Client: The target is a BrnT family toxin: MIIRRIRWDEQKHQSSLEKHGLDFRDADWVLESHYRLDVPVVRNDEMRLQSFAYVFEVLAVLSLAHAERGEESCIISFRKASAEEREMYHEWLENDFTD
The starting antibody Fv is: VH: QVQLQESGPGLVKPSETLSLTCTVSGFTKKSYGIHWVRQAPGKGLEWLGVIYHRGSTDYNTPFTSRLTISVDTSKNQFSLKLSSVTAADTAVYYCARFRAFGDHHWGQGTLVTVSS VL: EIVLTQSPDFQSVTPKEKVTITCRASQSVYDALHWYQQKPDQSPKLLIKHADELESGIPSRFSGSGSGTDFTLTINSLEAEDAATYYCQQSYDDIRTFGQGTKLEIK

Backbone model:
Amino acid sequence: MIIRRIRWDEQKHQSSLEKHGLDFRDADWVLESHYRLDVPVVRNDEMRLQSFAYVFEVLAVLSLAHAERGEESCIISFRKASAEEREMYHEWLENDFTD
Amino acid sequence: QVQLQESGPGLVKPSETLSLTCTVSGFTKKSYGIHWVRQAPGKGLEWLGVIYHRGSTDYNTPFTSRLTISVDTSKNQFSLKLSSVTAADTAVYYCARFRAFGDHHWGQGTLVTVSS
Amino acid sequence: EIVLTQSPDFQSVTPKEKVTITCRASQSVYDALHWYQQKPDQSPKLLIKHADELESGIPSRFSGSGSGTDFTLTINSLEAEDAATYYCQQSYDDIRTFGQGTKLEIK
Repeated sequence: MIIRRIRWDEQKHQSSLEKHGLDFRDADWVLESHYRLDVPVVRNDEMRLQSFAYVFEVLAVLSLAHAERGEESCIISFRKASAEEREMYHEWLENDFTD
Repeated sequence: QVQLQESGPGLVKPSETLSLTCTVSGFTKKSYGIHWVRQAPGKGLEWLGVIYHRGSTDYNTPFTSRLTISVDTSKNQFSLKLSSVTAADTAVYYCARFRAFGDHHWGQGTLVTVSS
Repeated sequence: EIVLTQSPDFQSVTPKEKVTITCRASQSVYDALHWYQQKPDQSPKLLIKHADELESGIPSRFSGSGSGTDFTLTINSLEAEDAATYYCQQSYDDIRTFGQGTKLEIK
């Protein structure tokens, strides 16, 4: 049984919602996707994941930046994927996805 | 490593079609985000367009009626055609490969002069 | 189209000084903003990708910061070889764009 707690900075959440129209409360659209691609990144000496998935609710590939500590996911940003990120995601689906 | 090499005529007459080829070598995985960028003498970089893995393209708005980018995947050769050229199209033309999480590579560029 | 505006257009600088170049996007490009160096008669060379990720082989005196619309390239201790033109470039939108360039010269 997987138990996940999702947290975020509320000022970042409100700013993101105003600018992008994506609600951090919907981060599970990406986190729970079977077709999720994770890219590990290091920012300011902190390990993070940048995760990508196609999300039917939005009809787009979304990008979710999050930090994982144990059973918590801290959402840092939530947006549509860039043009280059979409190409990477589709290339991964075609060549490397094994399920 | 990955290398990109532009080739084609260095001189093109006004009203004719500028035609260039980008040959990609040293590539060990399929990846098709090949971009074309130009730079007029003494000017900044101007993005022209891109061809993706499946052959779809995006073109910069001023060029949508004159620009064609295509690929021959069996030869790893990418083509740029720009029709109805004028002196304003004189530039160094680059092909480049950009990746979201990976290396970026540029060709050395080739000067194309549009002159009578 | 996302317009990238760099500042300054030109700067004459003394070796060992800290240099700051800015890039402002007309709308958010998130962290999909990259910095290039171009010397005369050479292809552009990637310095920084995704706003702050130093490219392999680039000296650590180069750094990048910013997100959204406001970005900065910093050279912490300028060296003579850093005389070049610098461009920002965004890859968020399907139509990629470059900033107009910033030319650095050595005093």

Consultant: All structures and binding effects discussed here are computed predictions, not measurements.

Client: With H: and L: marking the binder's sequentially numbered heavy and light chains, would H:A100N likely compromise its hold on the target?

Consultant: Yes, the predicted loss is large. H:A100, in CDR-H3, rests against the target's helical E84 and E85. Asparagine gives no reliable pose, so crowding by the larger side chain is only an inference.

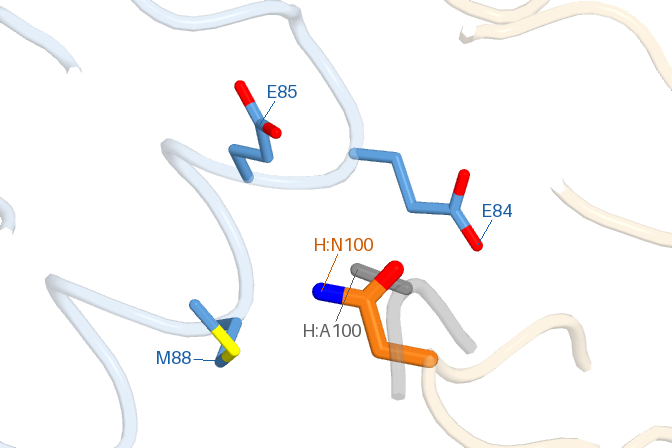
H:A100N beside target E84, E85 and M88, with the old side chain gray, the new one orange and target residues blue. The close-ups each come from a single predicted structure, whose polar contacts are dashed; the discussion ignores those that don't recur across predictions.

Client: Briefly: L:Y30F and binding?

Consultant: Essentially no predicted effect. This CDR-L1 residue loses its hydrogen bond to target H20, but the ring still lies against H20 and R79, so the hydroxyl seems dispensable. A tie leaves the parent sequence unchanged.

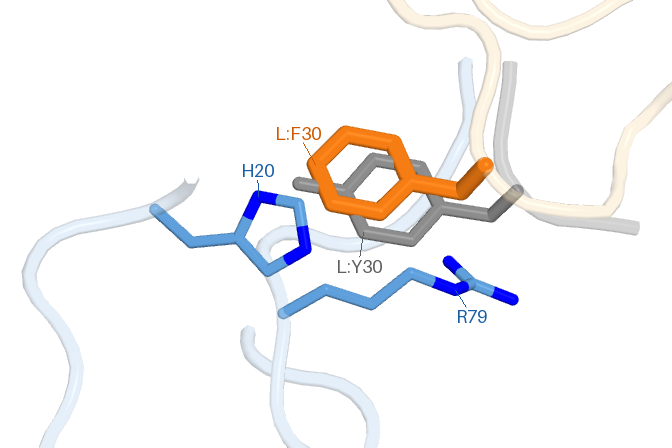
L:Y30F beside target H20 and R79.

Client: Where does the H:A100K mutant stand relative to the parent sequence?

Consultant: Far behind in predicted binding, with no dependable pose. Lysine might seem suited to target E84 and E85, but its failure alongside asparagine suggests that size matters more than charge here.

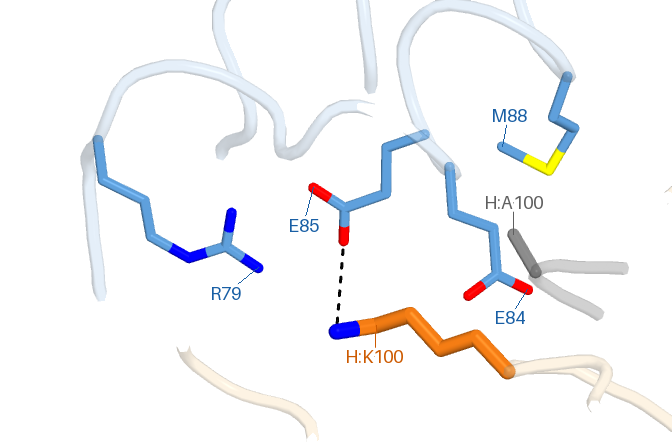
H:A100K with target R79, E84, E85 and M88.

Client: Gain, loss or no change from H:S31Y?

Consultant: No real change is predicted. Either residue at this CDR-H1 position only grazes target E91. Elsewhere, gains including a salt bridge from H:R97 to E91 accompany a lost hydrogen bond from L:Y92 to target K80.

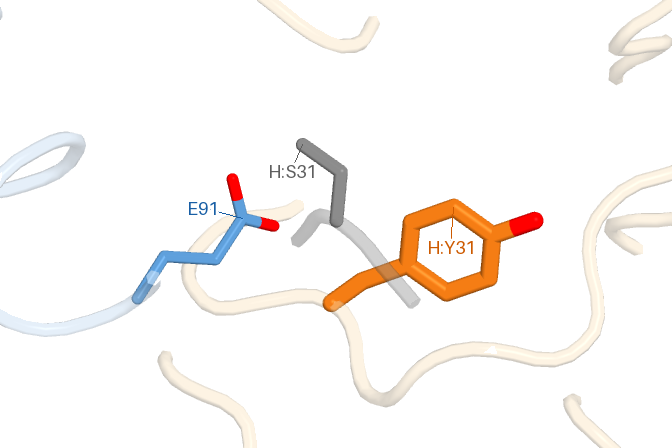
H:S31Y near target E91.

Client: Would H:F101E likely weaken the hold?

Consultant: Unlikely; the modelled hold stays about the same. The CDR-H3 ring nestles against target V39, V41, F52 and M88, whereas glutamate merely brushes M88. H:F98 gains packing on target E84 and light-chain contacts rearrange, but that doesn't clearly explain why losing a hydrophobic patch costs so little.

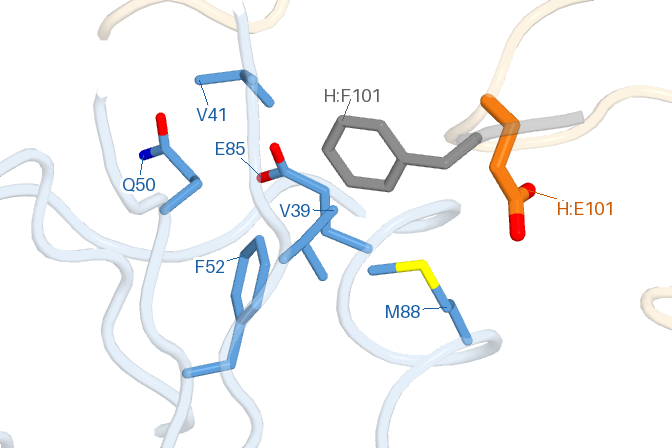
H:F101E with target V39, V41, F52 and M88.

Client: In short, what does H:K30F do to binding?

Consultant: Next to nothing, by prediction. The CDR-H1 lysine hardly reaches target E91, and phenylalanine finds no steady partner. H:G33 gains a backbone hydrogen bond to target E87, without evident benefit.

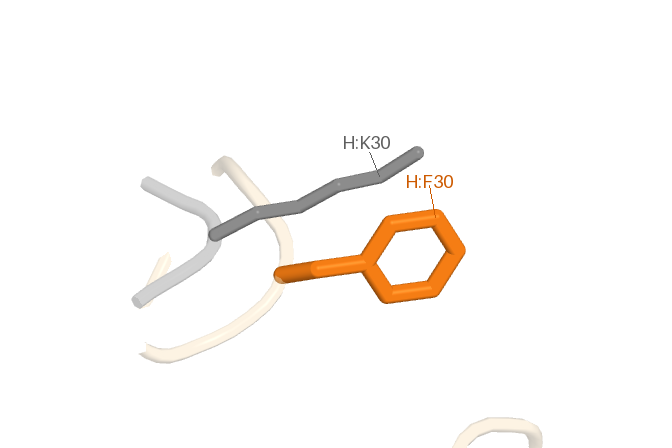
H:K30F, with no target residue close enough to draw.

Client: How does the H:H53N mutant compare with the parent sequence?

Consultant: About level in computed binding. The CDR-H2 histidine hydrogen-bonds to target E94, while asparagine makes no lasting contact. Neighbouring H:R54 gains packing against E94, which may compensate.

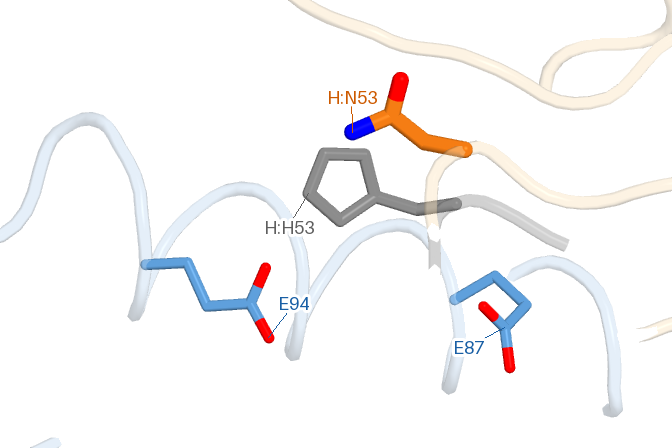
H:H53N near target E87 and E94.

Client: Gain, loss or no change from H:G33S?

Consultant: A predicted gain, and this mutant becomes the parent sequence. Glycine has no steady contact, whereas serine makes a backbone hydrogen bond to target E91. H:S31 and H:H35 gain hydrogen bonds to target N95 and E87 respectively, and H:R97 forms a salt bridge with E91, though two CDR-L3 hydrogen bonds go. Being less flexible than glycine, serine may settle CDR-H1 against the acidic helix.

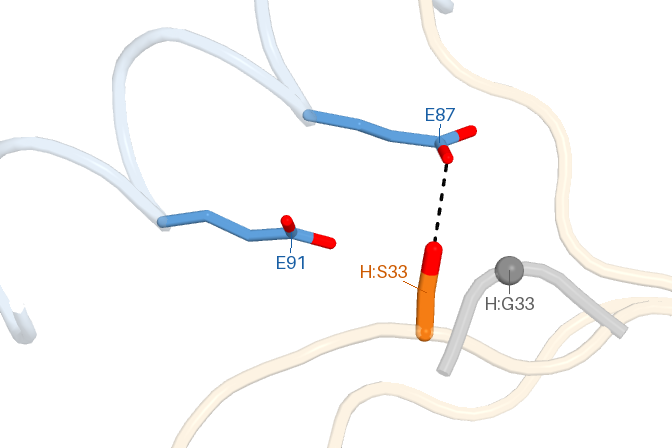
H:G33S beside target E87 and E91.

Client: Would H:F98E likely compromise binding?

Consultant: Yes, binding is expected to weaken. Both residues at this CDR-H3 position only skim target E84 and E87. The added negative charge is probably repelled by those glutamates, outweighing new contacts from H:H53 and L:H34.

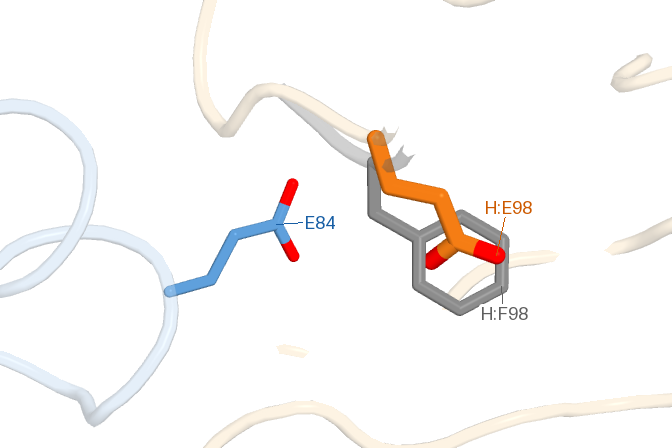
H:F98E near target E84.

Client: Briefly: H:T28S and binding?

Consultant: No appreciable effect is predicted. Neither side chain at this CDR-H1 position steadily touches the target, so removing a methyl group presumably matters little.

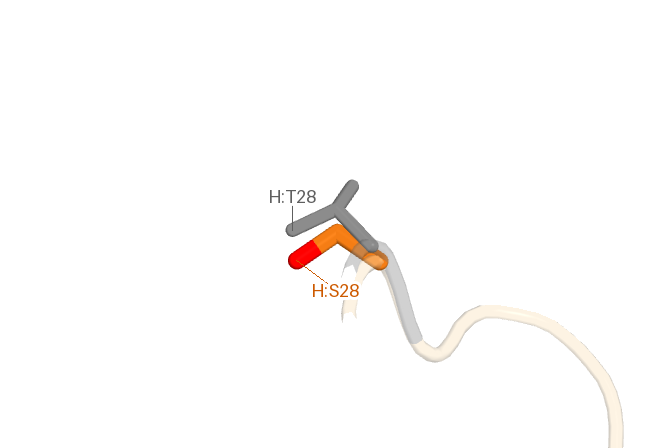
H:T28S, with no target residue near enough to show.

Client: Where does H:S31D stand against the parent sequence?

Consultant: Behind in predicted binding. Serine now lies against target E94 and makes a backbone hydrogen bond to N95; aspartate instead sits against E91. The bonds from H:S33 and H:R97 to target E91 and from H:H35 to E87 disappear, suggesting that like charges unsettle the network.

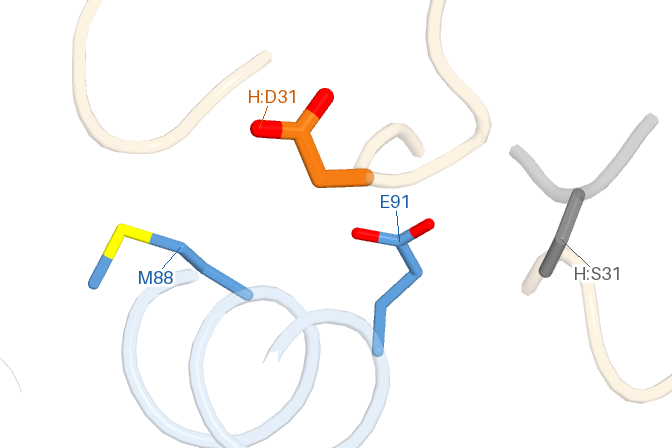
H:S31D near target M88 and E91, with the old binder laid onto the new pose.

Client: Gain, loss or no change from L:S91G?

Consultant: A computed gain, which is carried forward. The CDR-L3 serine packs against target E84 and bonds backbone to backbone with A83 and E84; glycine keeps only the E84 bond. L:H34 gains a hydrogen bond to E84 as H:A100 loses one, and H:H53 settles against target E91 and E94. Removing the side chain may give E84 room to reach L:H34.

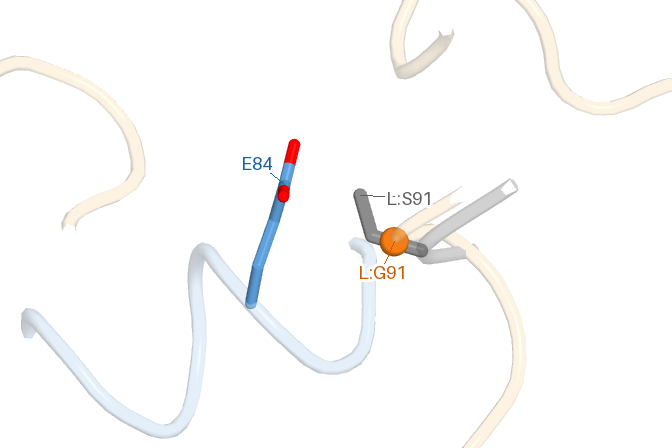
L:S91G beside target E84.

Client: On this new parent sequence, would H:S31D likely loosen the hold?

Consultant: Yes, and the predicted loss is large. Serine's backbone hydrogen bond to target N95 goes, and aspartate scarcely reaches E91. A new backbone bond between L:G91 and target A83 doesn't rescue it. Since bulky tyrosine is tolerated in the starting sequence, charge is a likelier cause than size.

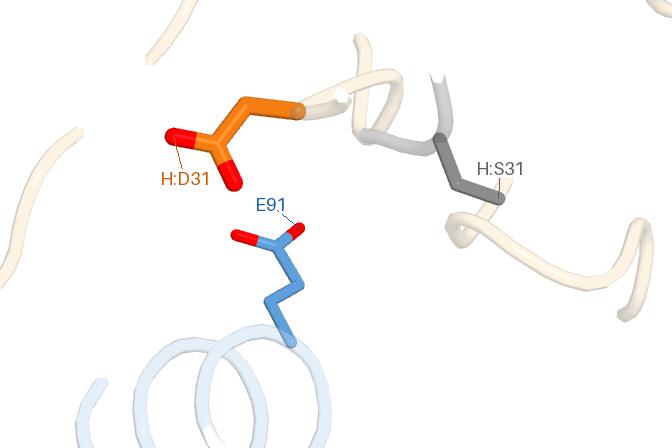
H:S31D near target E91, with the old binder superimposed on the new pose.

Client: In brief, how does L:Y30D affect binding?

Consultant: It improves predicted binding and joins the parent sequence. Tyrosine hydrogen-bonds to target H20 and leans on H20 and R79, while aspartate only grazes them. H:S33 also loses its bond to target E91, and L:Y92 its packing on S82. The contacts don't explain the gain. Longer-range attraction to R79 is plausible, and fits uncharged phenylalanine making no difference.

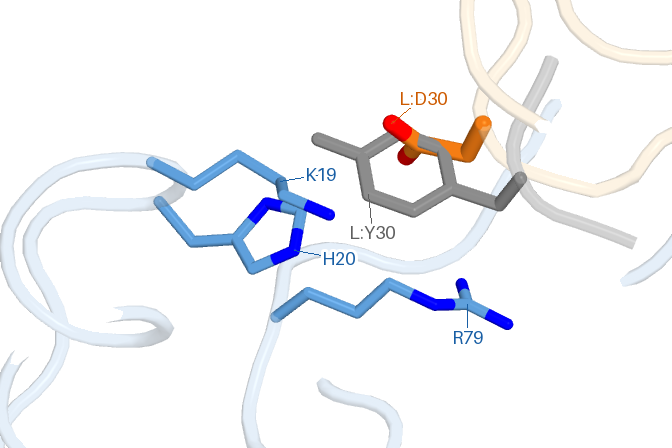
L:Y30D with target K19, H20 and R79.

Client: Where does the H:Y32F mutant stand?

Consultant: Roughly level with the parent sequence in modelled binding. Either CDR-H1 ring rests on target E91, so the hydroxyl appears to add little.

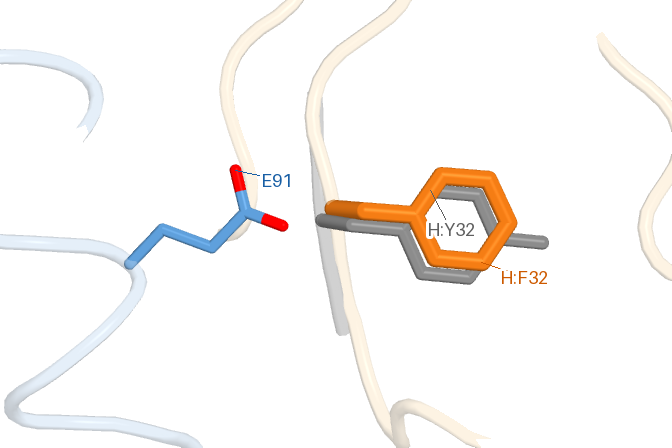
H:Y32F beside target E91.

Client: Gain, loss or no change from L:G91E?

Consultant: A large predicted loss. Glutamate trades glycine's backbone bond with target E84 for one with A83, hydrogen-bonds to S82 and presses against S82 and E84. But the pose shifts: H:S33 and H:H35 now bond to E84, while H:K29 and H:K30 lose contacts with target N95, and H:K29 its salt bridge to D96. A long, acidic side chain probably cannot fit beside E84 without displacing the binder.

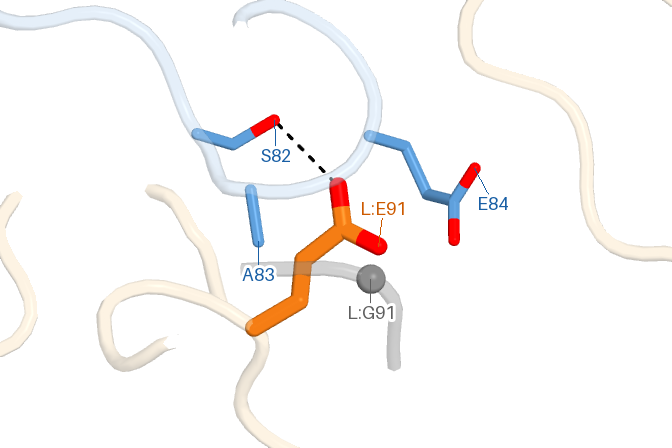
L:G91E with target S82, A83 and E84.

Client: Would L:E53I likely compromise the hold?

Consultant: Unlikely; the hold is predicted to tighten, and the mutation is kept. This CDR-L2 position gives up a salt bridge to target R43, but isoleucine retains the packing there and also reaches V41. L:H50 gains a backbone hydrogen bond to R43, L:D30 packs against target R79, and H:R99 replaces H:F101 against M88. With L:D31 and L:D52 still pairing with R43, a hydrophobic side chain probably serves this strand better than another acid.

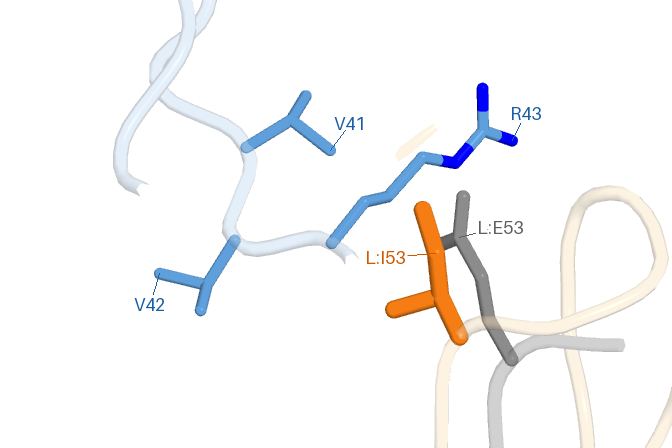
L:E53I beside target V41, V42 and R43.

Client: Which design comes out best overall?

Consultant: The one combining H:G33S, L:S91G, L:Y30D and L:E53I. Its predicted binding is far better than the start's, and its interface is modelled with confidence. Its sequence is: VH: QVQLQESGPGLVKPSETLSLTCTVSGFTKKSYSIHWVRQAPGKGLEWLGVIYHRGSTDYNTPFTSRLTISVDTSKNQFSLKLSSVTAADTAVYYCARFRAFGDHHWGQGTLVTVSS VL: EIVLTQSPDFQSVTPKEKVTITCRASQSVDDALHWYQQKPDQSPKLLIKHADILESGIPSRFSGSGSGTDFTLTINSLEAEDAATYYCQQGYDDIRTFGQGTKLEIK

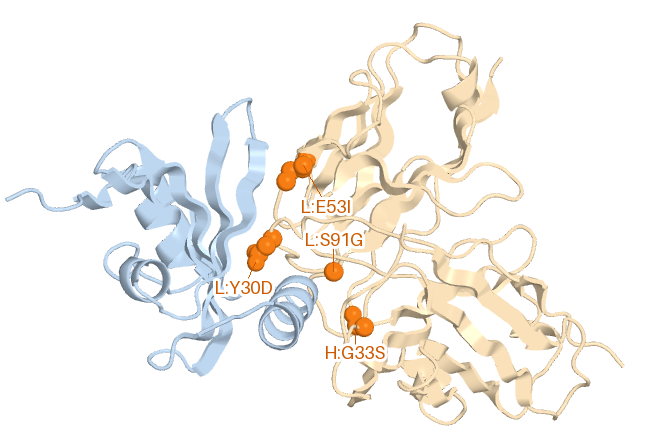
The final complex, with the target pale blue, the binder pale orange and side chains that differ from the start as orange spheres.

Client: What does this target want from a binder?

Consultant: The predictions favor positive charges and hydrogen-bonding groups along the target's acidic helix. H:R97 and H:R99 pair with its E91, H:R54 with E94, H:K29 with D96 and L:R96 with E87. H:S33 and H:H35 hydrogen-bond to E87, and L:H34 to E84. Near target E84 they also favor very small residues: alanine at H:100 and glycine at L:91.

For the target's arginines they favor aspartates: L:D30 and L:D31 by R79, L:D31 and L:D52 by R43, and L:D94 by R86. Beside target V41, hydrophobic isoleucine is preferred at L:53. H:F101 covers the neighbouring hydrophobic patch, though its ring appears replaceable in the starting design.

They disfavor acids at H:31 and H:98, which face the target's glutamates, along with larger side chains at H:100 and a long, acidic one at L:91.